The binder covers a patch of a betaproteobacterial restriction endonuclease where helices lie beside a few strands. Methionines and aromatic rings make up much of this surface, with charged side chains around the rim. All structures and binding effects described here come from computation, and none has been measured.

The target sequence is: MSSPSAAKPAAWSIELIRDIEWKRFEDVCQQFYESKGIRSETTALGPDGGIDIRLFRDDSGKATSIVQGKAWGERFVGVKPVRELLGVMTHEKIVKAFFMTSGKYSDEAKDFAKANRITLIDGEMFLMMINRLPEPARDTLLAFATAGDYRTPSCPSCGVKMRAVKGRGGKADFWGCQRYPVCKQSLGMRGAG

The starting minibinder, a helix and four strands, is: MFEKTTNDEFFEIFLSNPAVAEYFTEDGDRILKITVEDDDGDLHIFLVNLTTGDLYLKRIPAQ

Folding the sequences together gives this model.
């Protein structure tokens, strides 16, 4: 029997966190900090369209922390993305950061982050943090996370929902932008590992 | 002394960008040790058992 698209999850789980597509995951990360009363703003990073979340924990008008979220399913986050975050911190002169993922981190990433005031949050830690929210906030975040189509990735270039495309010639299936060929953006599918 | 603590105290410390270390018990429980040094030099250490949900805090004053 196919998995029910008809039933929304009634509770947070690690499976839900790992099912949320990349853009929604970043929005959930931002909404989590907002639920704790921390004002935030998002910015685009570089040519890949990634998003930093800037946190404002005082009245200075300057961001006090950066949050990056990567929804890579169960994939390990290596040290390279964490080094890239340090580069952003240095450029922006922001000395504290969180890196958040739905998956896990390599030992090298953990060592690097510890040395550089980057707090790594994996999927199990994020679930624990969510479950310690007061029930109204936890329920509001769940409704936000599961509204509409939360599993199909948004196109990084256009913002429209992507479309599953069969790979040809022995190549793997992938996500393609619905505006193809006007927009040629593609993404790999997370379920392949 | 580690003592049971509250979710509010957990968030106060965790949202200050702490250092996080992890340990595993023989039964496979994942324990997080979450550490912040505040501006006065006092050390705040959480232990979180991700399997049981138990949450403890210890504060070590600066010398």

The first step is Leu32Tyr/Leu55Ile, in the binder's strands, where Leu32 rests on the target's Met125 and Leu55 on its Arg132. Grafting the pair onto the starting design greatly loosens its predicted grip, and no reliable pose emerges. The bulky tyrosine or the β-branched isoleucine may fit poorly, but their effects cannot be separated.

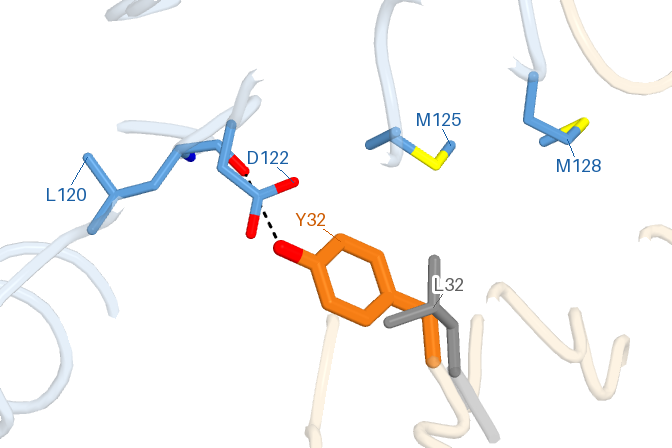
Leu32Tyr near the target's Leu120, Asp122, Met125 and Met128, with the old side chain gray, the new one orange and target residues blue. Throughout, dashed lines are the polar contacts of just the one model drawn; the description keeps to bonds found in a majority of the models.

Gly53Asp changes a fourth-strand residue whose backbone hydrogen-bonds to the target's Arg132. The mutation seems favorable to predicted binding, and this design becomes the current lead. The backbone bond persists and no new contact appears, though a negative charge beside the arginine plausibly helps.

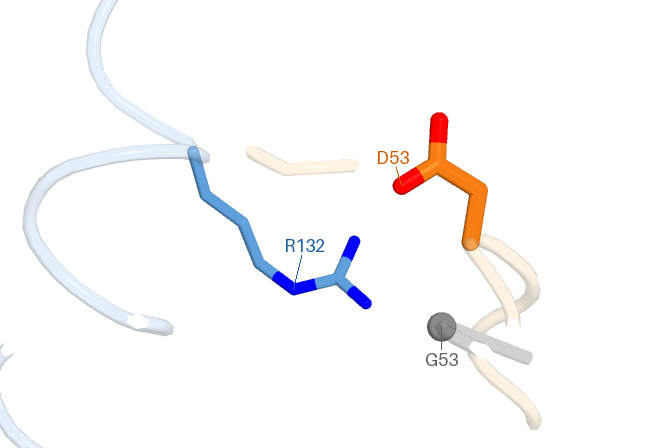
Gly53Asp beside the target's Arg132.

Leu15Glu alters the loop after the binder's helix, where the leucine lies against the target's Tyr33, Lys36 and Ile38 and bonds through its backbone to Arg57. With this mutation, the complex is predicted to form far less readily. It has no dependable pose, probably because a carboxylate is costly to bury against these largely nonpolar surfaces. Leu15 stays.

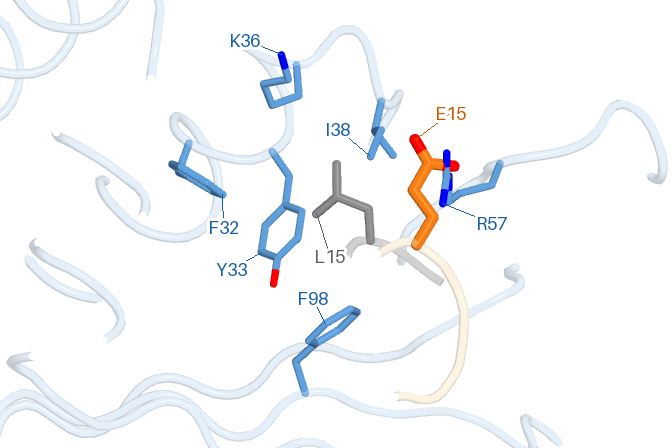
Leu15Glu laid onto the earlier pose, among the target's Phe32, Tyr33, Lys36, Ile38, Arg57 and Phe98.

In the same loop, Pro18Tyr replaces a proline that touches the target's Thr119 and makes a backbone hydrogen bond to it. Compared with the current lead, it produces tighter predicted binding and is carried forward. The tyrosine packs against the target's Tyr33 and Phe98, hydrogen-bonds to Tyr33, and reaches Lys96 through its backbone. The pose shifts, taking the binder's Phe10 off the target's Met128 and Met129, but the new aromatic packing apparently outweighs that loss.

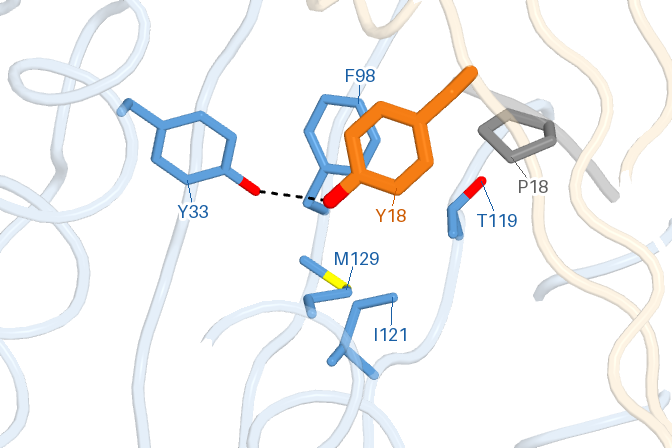
Pro18Tyr with the target's Tyr33, Phe98, Thr119, Ile121 and Met129.

Asp53Gly restores the original glycine where the aspartate now makes both a backbone bond and a salt bridge to the target's Arg132. Putting it into the current lead sharply weakens the modelled grip, leaving no credible pose. Since glycine served in the starting design, the Tyr18 arrangement may depend particularly on that salt bridge.

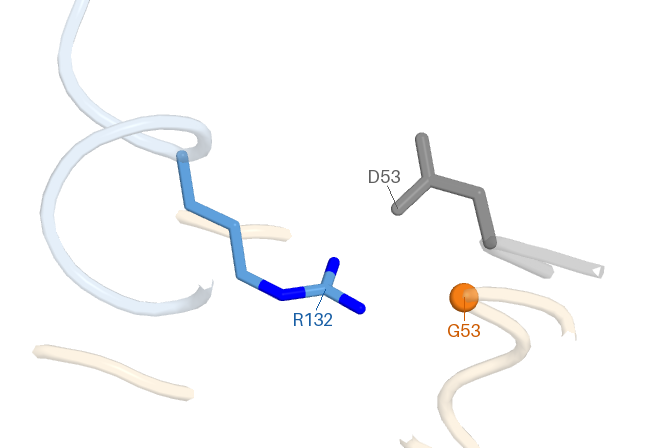
Asp53Gly next to the target's Arg132.

Asp53Glu lengthens the same Arg132-bound side chain by one methylene. This seems strongly unfavorable to predicted binding, and the model finds no convincing placement. Charge alone appears insufficient, so aspartate's shorter reach or its backbone preferences may matter. Asp53 is retained.

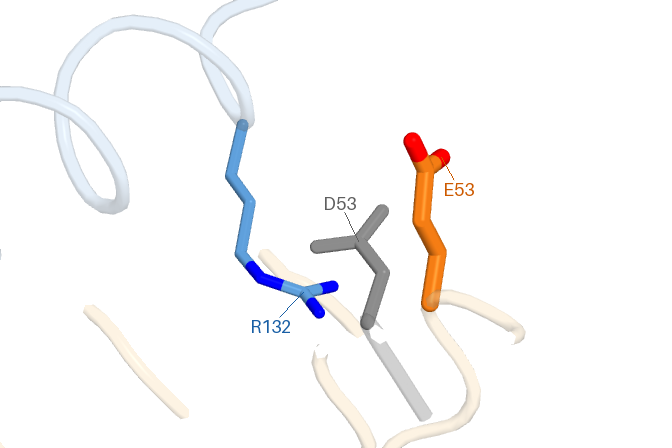
Asp53Glu and the target's Arg132.

Ser16Gly removes a loop side chain that leans on the target's Ile38. The complex is then predicted to form much less readily, and the current lead stands. Gly16 makes no lasting contact, and the pose moves, with the binder's Phe11 losing its hold on the target's Pro134 and its backbone bond to Lys36. Serine may have been steadying the loop around Tyr18.

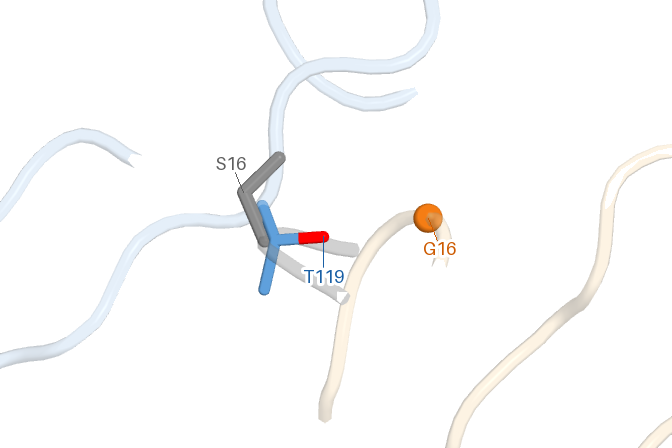
Ser16Gly with the target's Thr119, the old binder laid onto the new pose.

Ser16Gly/Tyr18Trp combines that removal of the Ile38 contact with a larger ring in place of the tyrosine lying on the target's Tyr33 and Phe98. The pair produces tighter computed binding and becomes the current lead. The binder shifts again, and Trp18 settles on a different patch, formed by the target's Lys114, Arg117, Ile118 and Thr119. The Gly16 backbone bonds to the target's Lys96, and Phe10 returns to Met128. Because Ser16Gly alone fared badly, tryptophan makes the difference in this background, probably by spreading its indole over those side chains. Whether it needs the glycine is untested.

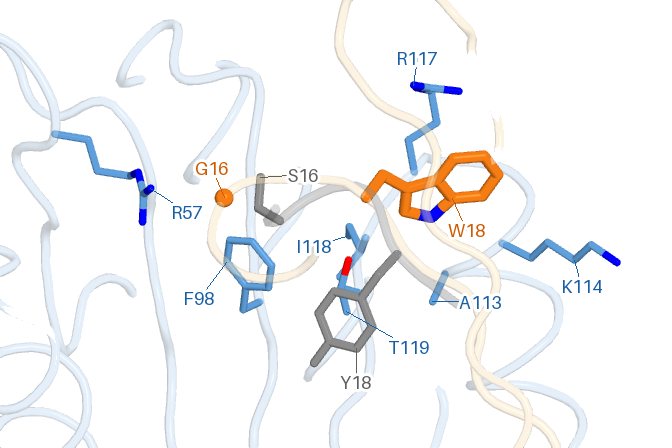
Ser16Gly/Tyr18Trp with the target's Arg57, Phe98, Ala113, Lys114, Arg117, Ile118 and Thr119, the old binder laid onto the new pose.

Phe14Leu shrinks a helix residue that covers the target's Thr119, Ile121, Met125 and Met129. Grafting it onto the current lead leaves the predicted grip essentially unchanged, so Phe14 stays. Leucine reaches only the two methionines, while the binder's Phe10 and Leu15 pick up contacts that may compensate.

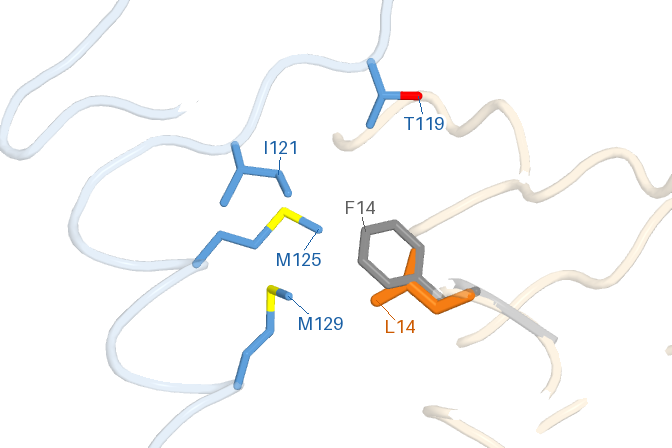
Phe14Leu against the target's Thr119, Ile121, Met125 and Met129.

Earlier in the helix, Asn7Asp changes a residue that lies against the target's Arg132 and hydrogen-bonds to its side chain and backbone. The mutation seems of little consequence for predicted binding and is not kept. Aspartate preserves the packing and swaps the hydrogen bonds for a salt bridge, apparently an even trade.

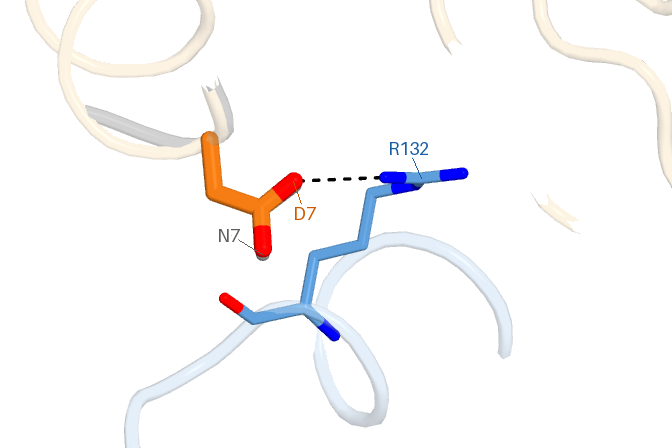
Asn7Asp at the target's Arg132.

Asp39Leu takes away a binder loop's salt bridge to the target's Lys96. The modelled complex forms about as readily, and Asp39 remains. Leucine only grazes the lysine, and the binder's Asn17 also loses its bond there. These polar contacts probably add little, as is common when water competes for them.

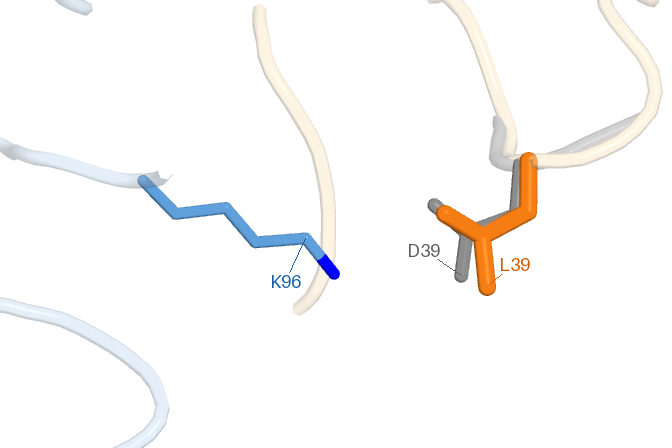
Asp39Leu near the target's Lys96.

Leu32Val shortens the binder side chain resting on the target's Met125. Its predicted binding is about equivalent to that of the current lead, which is unchanged. Valine has no persistent target contact, but the binder's Arg30 and Leu50 gain packing on the target's Glu124. Other binder residues also cover Met125, which may make this contact expendable.

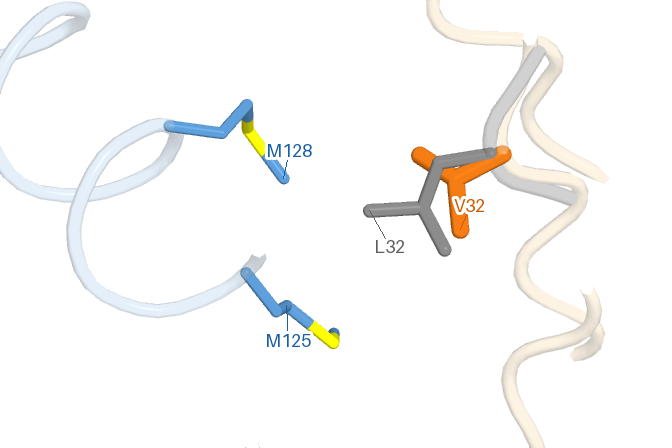
Leu32Val beside the target's Met125 and Met128.

Asp54Ala trims a fourth-strand residue that hardly reaches the target's Arg132. Adding it to the current lead leaves the computed grip much the same, and it is set aside. Alanine is just as marginal a contact, suggesting that this position contributes little to the interface.

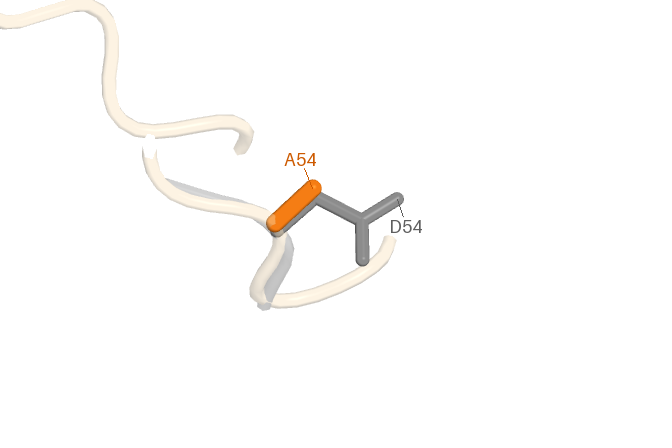
Asp54Ala, with no target residue close enough to be drawn.

Leu55Gln puts an amide where the binder's leucine lies along the target's Arg132. It appears roughly neutral for predicted binding, so leucine stays. Glutamine hydrogen-bonds to the arginine while the binder's Asn7 loses a bond to it, so the gain and loss may cancel.

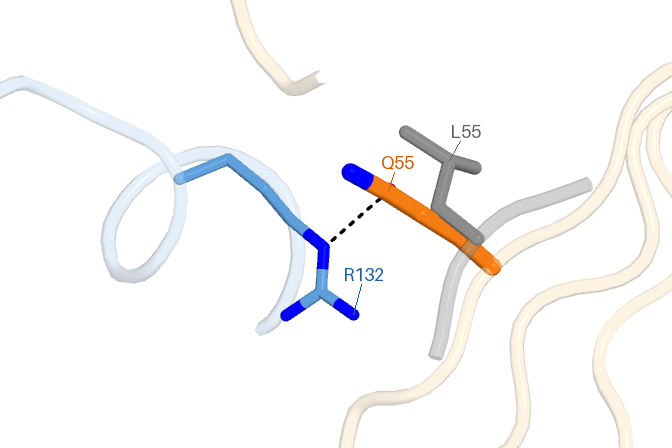
Leu55Gln alongside the target's Arg132.

Gly16Met/Tyr23Lys changes two binder sites. Gly16 bonds through its backbone to the target's Lys96, while Tyr23, in the first strand, packs on the target's Asp122 and Glu124 and hydrogen-bonds to Asp122 and the Met125 backbone. With both mutations, the complex is predicted to form about as readily, and neither is adopted. Met16 keeps the Lys96 bond, adds one to Arg57, and nestles against the target's Ile38, Leu55 and Arg57. Lys23 forms salt bridges with both acids. These may merely offset the lost tyrosine contacts, but the individual effects are unknown.

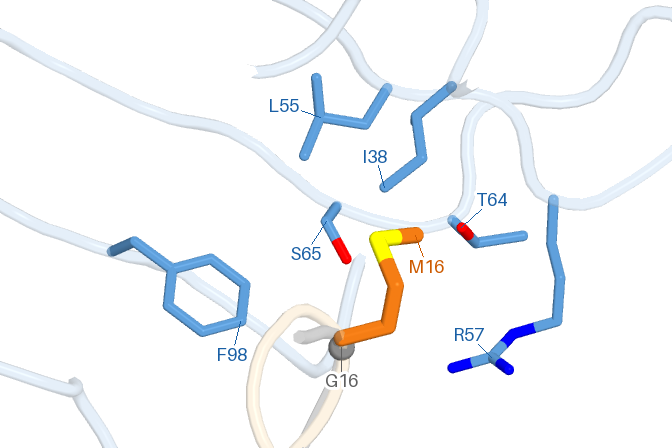
Gly16Met among the target's Ile38, Leu55, Arg57, Thr64, Ser65 and Phe98.

Asn7Met replaces the binder amide that hydrogen-bonds to the target's Arg132 with a nonpolar chain. Relative to the current lead it gives similar predicted binding and is not carried forward. Methionine keeps only the packing, while the binder's Asp53 regains a salt bridge to Arg132 and Asn49 adds a backbone bond. The arginine seems able to find other polar partners.

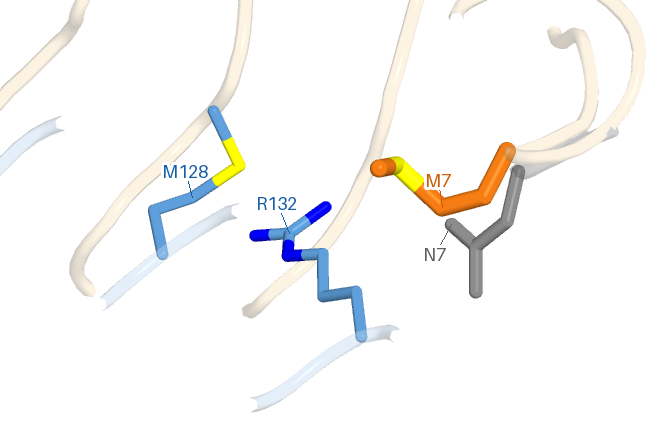
Asn7Met with the target's Met128 and Arg132.

The best design overall is the one from the eighth step, Ser16Gly/Pro18Trp/Gly53Asp relative to the start. Its predicted binding is far better than the starting design's, and its interface is modelled with confidence.

Its sequence is: MFEKTTNDEFFEIFLGNWAVAEYFTEDGDRILKITVEDDDGDLHIFLVNLTTDDLYLKRIPAQ

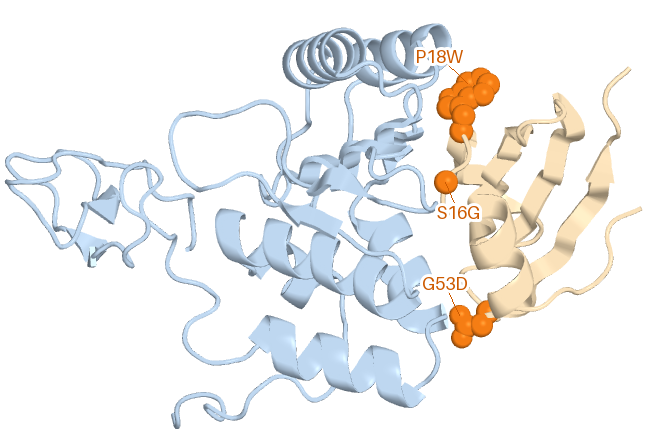
The final complex, with the target pale blue, the binder pale orange and the side chains that differ from the start as orange spheres.

For this target, the predictions favor a hydrophobic center. The binder's Phe10, Phe11, Phe14 and Leu15 cover the target's Met125, Met128, Met129 and the surface around Phe32, Tyr33 and Lys36. Position 14 tolerates leucine, and Phe10 and Phe11 were never varied. The models also favor a large aromatic at binder position 18, best seen as tryptophan against the target's Lys114, Arg117, Ile118 and Thr119, accompanied by Gly16. Aspartate is preferred at binder position 53 beside the target's Arg132, although only its backbone bond appears in the final pose.

Binder positions 7, 39 and 54 look permissive, as do valine at 32 and glutamine at 55, and added salt bridges do not by themselves promise better predicted binding. The computed results argue against glutamate at 15, the Tyr32/Ile55 pair and, at least alongside Tyr18, glycine at 16 or either glycine or glutamate at 53.